# Fitting a nanobody to the helical face of an HPt domain

The surface covered by the nanobody was mostly helical, with leucine, valine and methionine side chains flanked by polar groups. It belonged to the target, a histidine-containing phosphotransfer (HPt) domain-containing protein from Chitinophagaceae. All structures and binding effects described here were computed, and none was measured in an experiment.

Target sequence: MAGTNNYDLSLLEQLDDKSALLDVLDLFLKDTPEQVRQLALSTRAGEWESVSELAHKLKGSLSMLQAKSLVNQLASIEKTAKSAEDKTPIAGWVVEVEATFEVFRAELTKEVNMIRKEIG

Starting nanobody: QVQLQESGGGLVQPGGSLRLSCIASGRPDDILLIGWFRQVPGKERTFVSGIMWNNGNTYYVNSVKGRFTISRDRAKNTVYLQMNSLKPEDTAVYYCAALGFGEAGLYWGQGTQVTVSS

The two are predicted to dock like this:
Amino acid sequence: MAGTNNYDLSLLEQLDDKSALLDVLDLFLKDTPEQVRQLALSTRAGEWESVSELAHKLKGSLSMLQAKSLVNQLASIEKTAKSAEDKTPIAGWVVEVEATFEVFRAELTKEVNMIRKEIG
Amino acid sequence: QVQLQESGGGLVQPGGSLRLSCIASGRPDDILLIGWFRQVPGKERTFVSGIMWNNGNTYYVNSVKGRFTISRDRAKNTVYLQMNSLKPEDTAVYYCAALGFGEAGLYWGQGTQVTVSS
């Protein structure tokens, strides 16, 4: 059931304030695309410490939206960049993250726009 | 991981004031929004007030608007809740809570008791 939606806003809804929810989502949508881009650039450059740090940060941000597929992919990237001898799977995993994130971003943007129209 | 420590609770008469503090440590740079929930025994925790860490935007549940003021000191990683014109229905355990990077959910403090009674 959760796999039919790329996100779940129930954590943010605990704030019981639509403007707080929108402010958090706006910040997320502002910051995360650049972090995904930097993850891809650092992976191509073999900068594994940076890859691990970016994956960790993105994992945290996406966890609050319960984006389980992205969170799991980023956890694998983070762990492998940090401690595995063989880093070669990371490039493919990052490509998958990029593709999944663009779908997620589009759907979340539509949700944010709908919420903003409802209150405004 | 973010760690939160509250202080400032106590016993106060109706109409009185208290100031709650919450110090964030561990990974305070990961905080997106921080604030306060409260819990009356037998009920779930409910949102009271919050502040966006980076831009300072504030949020209040209707029952506390005009009476409570949230503020932050970013240099000290501290959030304050100034509670004025306190009423018996404000009696609760107040929890500091932070939304930020993590596996899921909010980070919580241990709670501080506020009792408004004659």
């Amino acid at each position: 059931m959760a796999g039919t939606n790329n996100y779940d806003l129930s954590l943010l809804e605990q704030l019981d304030d639509k403007s707080a929810l929108l402010d958090v989502l706006d910040l997320f949508l502002k910051d995360t695309p650049e972090q995904v881009r930097q993850l891809a650039l650092s992976t191509r450059a073999g900068e594994w410490e940076s890859v691990s740090e970016l994956a960790h940060k993105l994992k945290g941000s996406l966890s609050m939206l319960q984006a389980k597929s992205l969170v799991n992919q980023l956890a694998s990237i983070e762990k492998t960049a940090k401690s595995a001898e063989d880093k070669t799977p990371i490039a493919g995993w990052v490509v998958e993250v990029e593709a999944t994130f663009e779908v997620f971003r589009a759907e979340l943007t539509k949700e944010v726009n709908m919420i903003r129209k409802e209150i405004g | 991981q973010v760690q939160l420590q509250e202080s400032g609770g106590g016993l106060v008469q109706p109409g009185g004031s208290l100031r709650l503090s919450c110090i964030a440590s561990g990974r305070p740079d990961d905080i997106l929004l921080i604030g306060w929930f409260r819990q009356v025994p037998g009920k779930e925790r409910t949102f009271v007030s919050g502040i966006m860490w980076n831009n300072g935007n504030t949020y209040y549940v209707n029952s506390v608007k005009g009476r409570f003021t949230i503020s932050r000191d970013r240099a000290k990683n501290t959030v304050y809740l100034q509670m004025n014109s306190l009423k018996p229905e404000d009696t609760a355990v107040y929890y500091c809570a932070a939304l930020g990077f993590g596996e899921a959910g909010l980070y919580w403090g241990q709670g501080t008791q506020v009792t408004v009674s004659s």

Numbering ran sequentially along each chain, without an antibody scheme. Each variant was built from and compared with the incumbent, the best design so far. Substitutions were always in the binder.

## The CDR1 and CDR2 side

Histidine in place of Arg27, glutamine in place of Leu32 and arginine in place of Ala104 made the modelled interaction much weaker. The original arginine had hydrogen-bonded to target His56, and the leucine had rested on target Met64. The variant could not be placed reliably, leaving the cause unresolved.

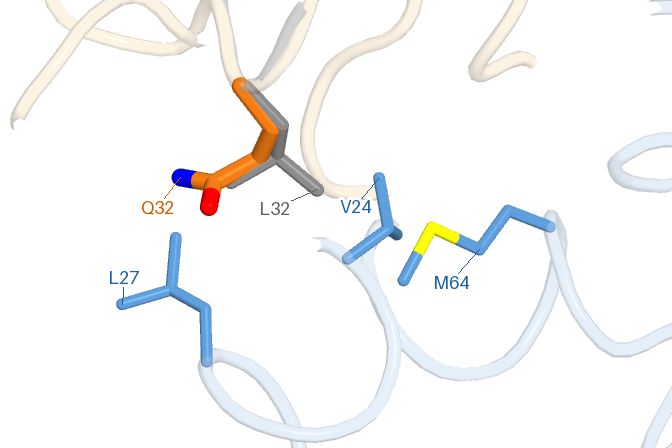
Glutamine (orange) in place of Leu32 (gray), laid onto the earlier pose near target Val24, Leu27 and Met64 (blue). The close-ups each come from a single predicted structure, whose polar contacts are dashed; a bond that most other predictions lack is treated as absent in the text.

With valine in place of Leu32 and histidine in place of Tyr59, the modelled interaction grew stronger, and this variant became the incumbent. Valine lay against target Val24 instead of Met64. Histidine gave up the tyrosine's contact with target Asp17 but kept a hydrogen bond to Asp23 and added one to Ser19. Its ring, able to donate and accept hydrogen bonds, plausibly suited this polar edge, although neither substitution was tested alone.

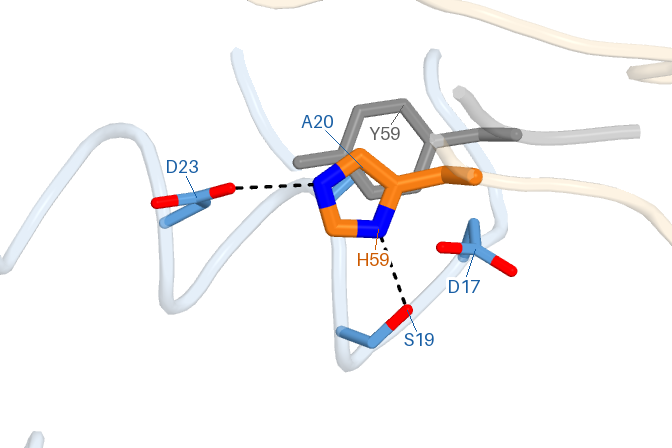
Histidine in place of Tyr59, with target Asp17, Ser19, Ala20 and Asp23.

## CDR3 and the nonpolar patch

Proline in place of Ala104 left the modelled interaction essentially unchanged and was not kept. Alanine had only grazed target Leu11, and proline made no lasting contact, suggesting that little depended on this side chain.

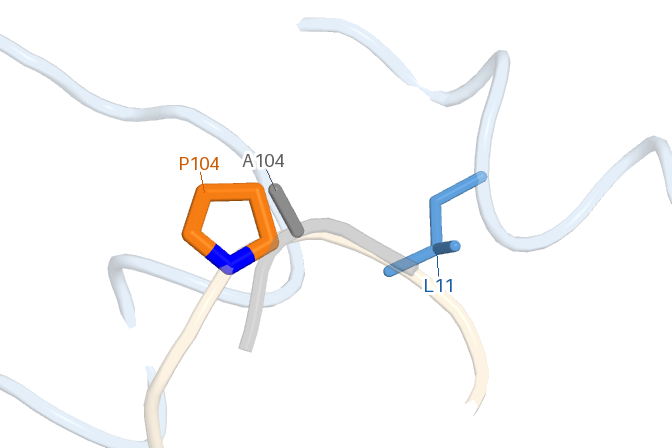
Proline in place of Ala104, near target Leu11.

A much weaker modelled interaction followed from proline in place of Gly102, lysine in place of Ala104 and leucine in place of Gly105. Proline kept the backbone hydrogen bond to target Gly60 and reached His56, leucine settled on target Leu11 and Met64, and lysine found no steady partner. These contacts did not explain so large a loss.

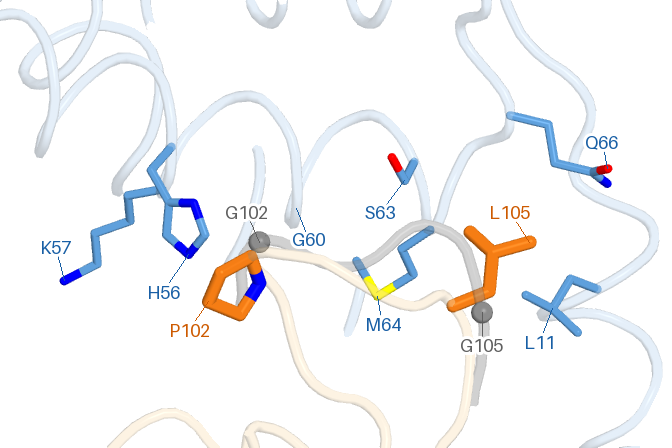
Proline in place of Gly102 and leucine in place of Gly105 near target Leu11, His56, Gly60 and Met64, with the old binder laid onto the new pose.

Tyrosine in place of Asn55, together with isoleucine in place of Phe101, weakened the modelled interaction. Tyrosine reached target Leu27, whereas asparagine had merely brushed Asp23. Isoleucine, however, covered only Gly60 of the target's Gly60 and Ser61, and binder Leu33 lost target Val24. A flat ring may have fitted over those small residues better than a branched chain.

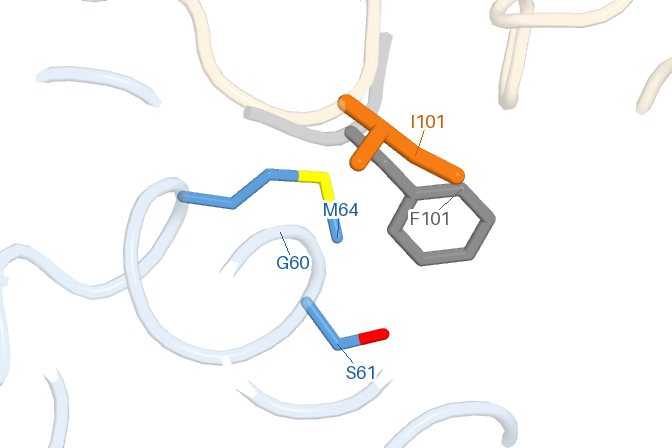
Isoleucine in place of Phe101, with target Gly60, Ser61 and Met64.

The modelled interaction became far weaker with tryptophan in place of Leu33 and glutamate in place of Phe101, and no dependable pose emerged. Tryptophan may have been too bulky beside target Val24, or glutamate too costly to strip of water over target Gly60 and Ser61.

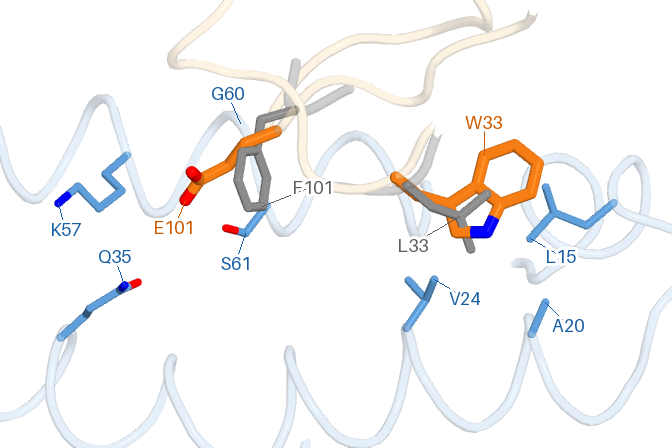
Glutamate in place of Phe101 and tryptophan in place of Leu33, laid onto the earlier pose near target Val24, Gly60 and Ser61.

Asparagine in place of His59 and phenylalanine in place of Leu99 also weakened the modelled interaction greatly, leaving the binding position uncertain. Leucine had nestled among target Leu11, Leu12, Val24 and Met64, where a rigid ring might not fit. The histidine's hydrogen bonds may also have been lost.

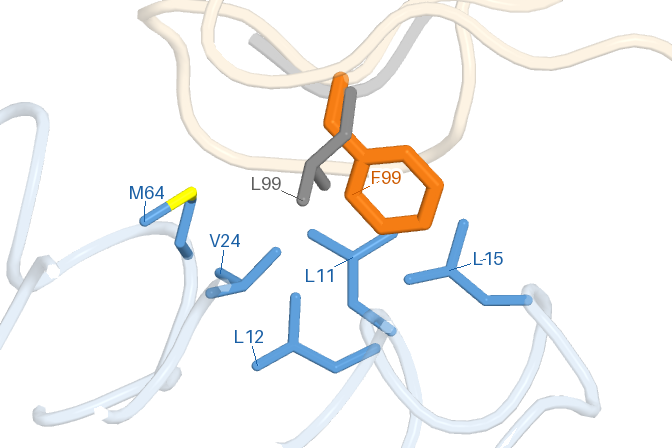
Phenylalanine in place of Leu99, laid onto the earlier pose among target Leu11, Leu12, Leu15, Val24 and Met64.

Combining threonine in place of Val32 with aspartate in place of Leu106 gave a much weaker modelled interaction. Threonine, shaped like valine, still met target Val24. Aspartate lost the leucine's light contacts with target Leu11, Gln14 and Leu15, and binder Leu99 slipped off target Leu11. A charge beside these leucines was a plausible cause.

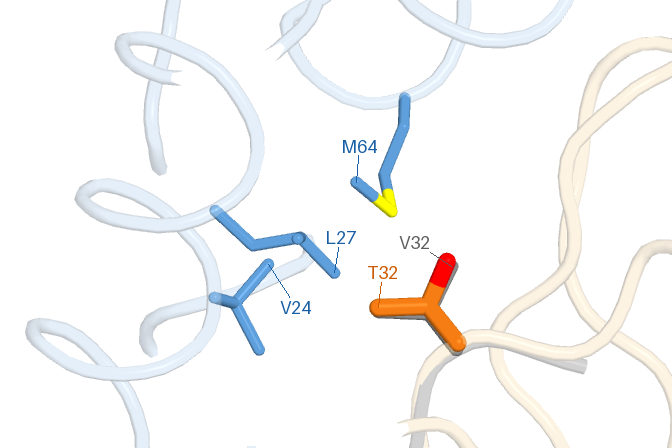
Threonine in place of Val32, with target Val24, Leu27 and Met64.

Phenylalanine in place of Gly102 strengthened the modelled interaction and was carried forward. The glycine's backbone hydrogen bond to target Gly60 disappeared, but the new ring lay against target His56 and Lys57, probably burying surface that glycine could not cover. Elsewhere, binder Phe47 in the framework gained packing and a backbone hydrogen bond with target Asp16.

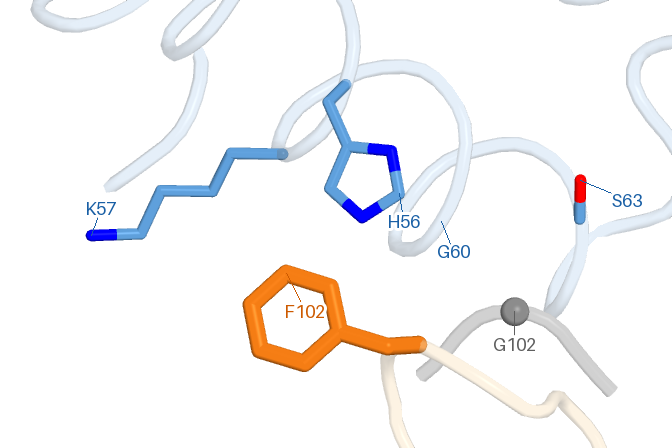
Phenylalanine in place of Gly102, with target His56, Lys57, Gly60 and Ser63.

## Around target Asp23 and Gln14

Lysine in place of Asn57 made the modelled interaction weaker. A salt bridge to target Asp23 replaced the asparagine's hydrogen bond, while binder Phe47 lost its bond to target Asp16. The charge pair may not have repaid the cost of desolvating and immobilizing a long, flexible side chain.

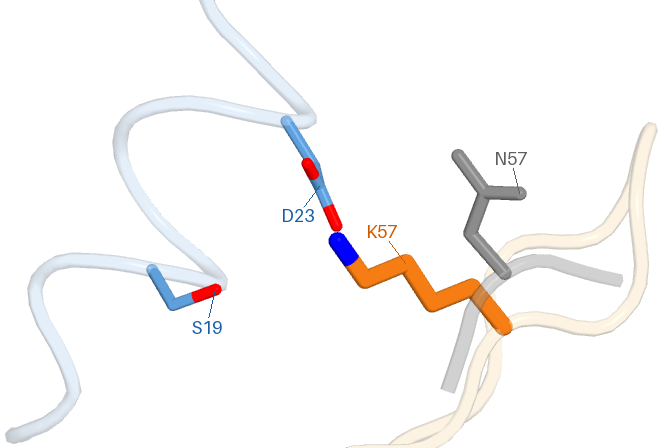
Lysine in place of Asn57, with target Ser19 and Asp23.

Asparagine in place of Met52, phenylalanine in place of Gly105 and asparagine in place of Leu106 left the modelled interaction far weaker. No trustworthy pose was obtained. Methionine had spanned target Asp23, Val24 and Leu27, and leucine had leaned on target Gln14. Short amides may have covered these surfaces poorly, or the added ring may have crowded target Leu11.

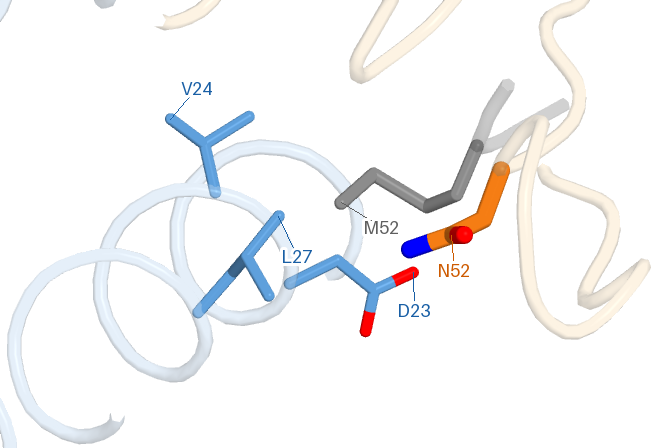
Asparagine in place of Met52, with target Asp23, Val24 and Leu27.

On its own, glutamate in place of Leu106 sharply weakened the modelled interaction. Packing on target Gln14 dwindled to slight contact with it and Leu11. The framework contacts shifted too, as binder Phe37 left target Leu15 and binder Phe47 moved from target Asp16 to Leu15. Together with the aspartate and asparagine variants, this suggested that position 106 needed a nonpolar side chain.

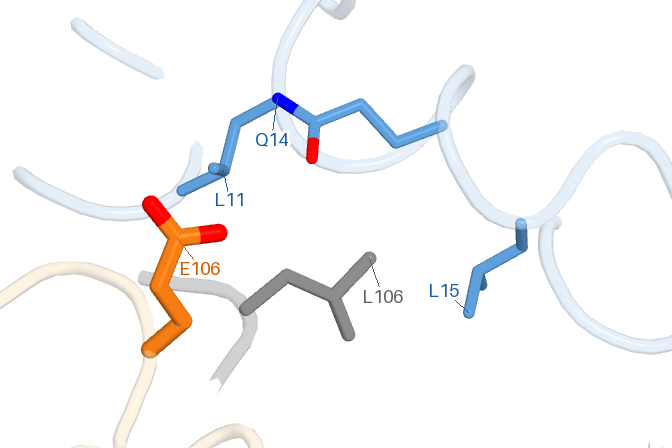
Glutamate in place of Leu106, with target Leu11, Gln14 and Leu15.

## The middle of CDR3

With proline in place of Leu99 and arginine in place of Phe102, the modelled interaction was much weaker. Proline retained target Met64 but lost Leu11, Leu12 and Val24, and arginine made no stable contact where the ring had met target His56 and Lys57. Either loss of packing could have been responsible.

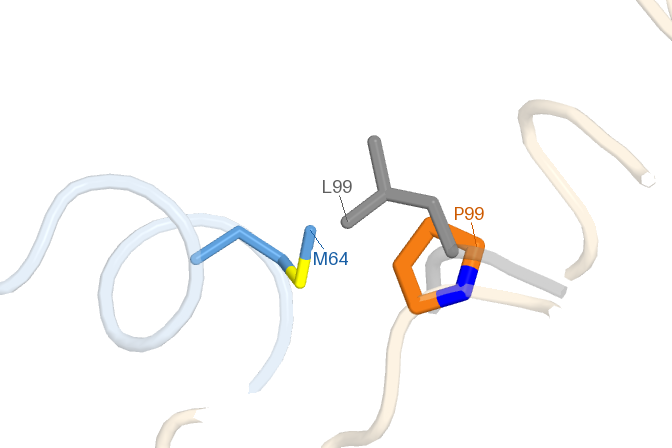
Proline in place of Leu99 near target Met64, with the old binder laid onto the new pose.

Methionine in place of Asn57, arginine in place of Gly100 and asparagine in place of Phe101 produced a far weaker modelled interaction. Methionine touched target Asp23 without hydrogen-bonding, and arginine, like glycine, only skimmed target Met64. The new asparagine scarcely reached target Gly60 and Ser61, whereas the ring had covered Ser61 and Met64. Both a polar bond and nonpolar cover were therefore gone.

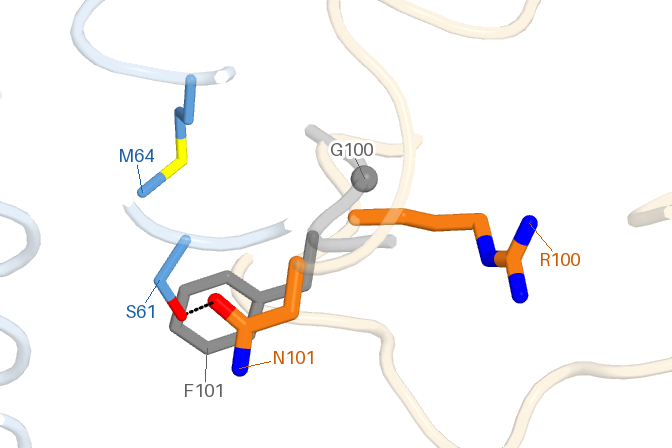
Asparagine in place of Phe101 and arginine in place of Gly100, with target Ser61 and Met64.

The modelled interaction also weakened greatly with glycine in place of Leu33 and glutamine in place of Phe101. Glutamine stayed against target Ser61 and Met64 and even hydrogen-bonded to the serine. Glycine, however, left target Ala20 and Val24 without the leucine's cover, and binder Met52 and Phe102 lost target Leu27 and His56, respectively. The added bond apparently could not offset the lost packing.

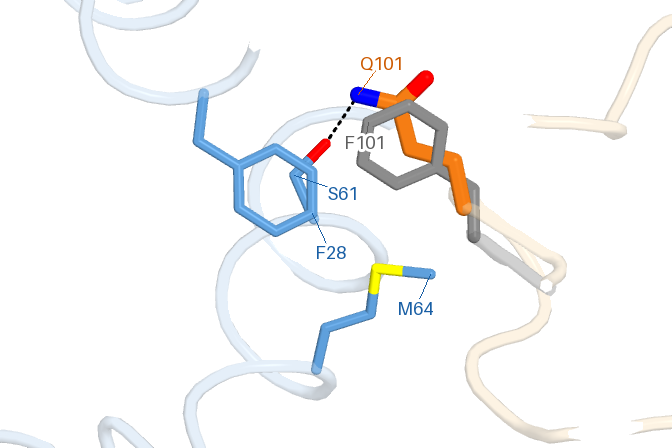
Glutamine in place of Phe101, with target Phe28, Ser61 and Met64.

Valine in place of Gly100, valine in place of Ala104 and alanine in place of Gly105 made the modelled interaction stronger, giving a new incumbent. All touched the target only lightly, and position 104 actually lost its packing on target Ser63 and Met64. Nearby, binder Phe102 gained target Lys59 and a backbone hydrogen bond to target Gly60, while binder Leu106 settled on target Leu11. Replacing flexible glycines may have steadied the loop, but no substitution could be credited individually.

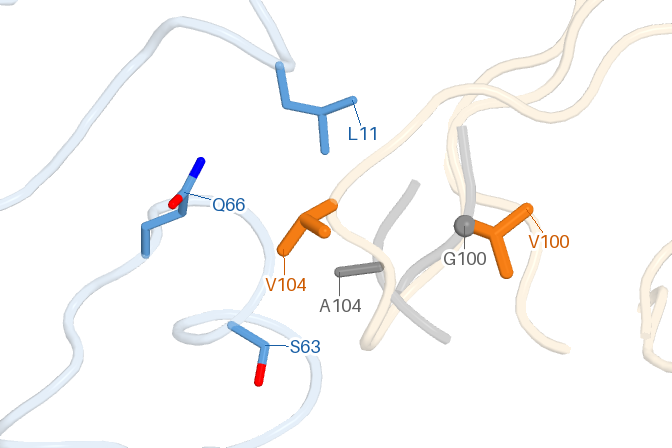
Valines in place of Ala104 and Gly100 near target Leu11, Ser63 and Gln66, with the old binder laid onto the new pose.

## The interface as a whole

That last variant was the best overall, with a confidently predicted interface and a modelled interaction far stronger than at the start. It carried the binder substitutions Val32, His59, Val100, Phe102, Val104 and Ala105.

Final nanobody: QVQLQESGGGLVQPGGSLRLSCIASGRPDDIVLIGWFRQVPGKERTFVSGIMWNNGNTHYVNSVKGRFTISRDRAKNTVYLQMNSLKPEDTAVYYCAALVFFEVALYWGQGTQVTVSS

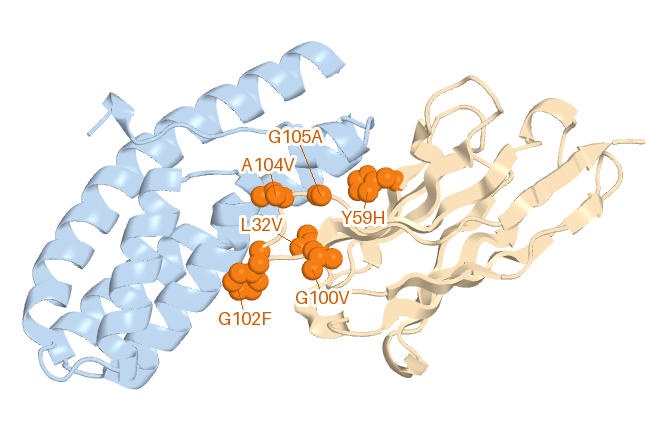
The final complex, with the target pale blue, the binder pale orange and side chains differing from the start as orange spheres.

The predictions favored nonpolar cover across the target's hydrophobic patch. Binder Leu99 sat centrally among target Leu11, Leu12, Val24 and Met64, with binder Val32, Leu33 and Met52 around target Val24 and framework Phe37 and Phe47 on target Leu15. Aromatic rings at binder positions 101 and 102 suited the target stretch from His56 to Met64, and leucine at 106 suited target Leu11 and Gln14. At the target's polar edge, Ser19 and Asp23, compact hydrogen-bonding partners were preferred, namely binder Asn57 and His59. Small nonpolar residues served at binder positions 100, 104 and 105.

The clearest things to avoid, according to the predictions, were an acid at binder position 106 and lysine at 57. Variants replacing binder Leu33, Met52, Leu99 or Phe101 also consistently fared worse, although each carried other substitutions. A new salt bridge or hydrogen bond was, by itself, no guarantee of stronger predicted binding.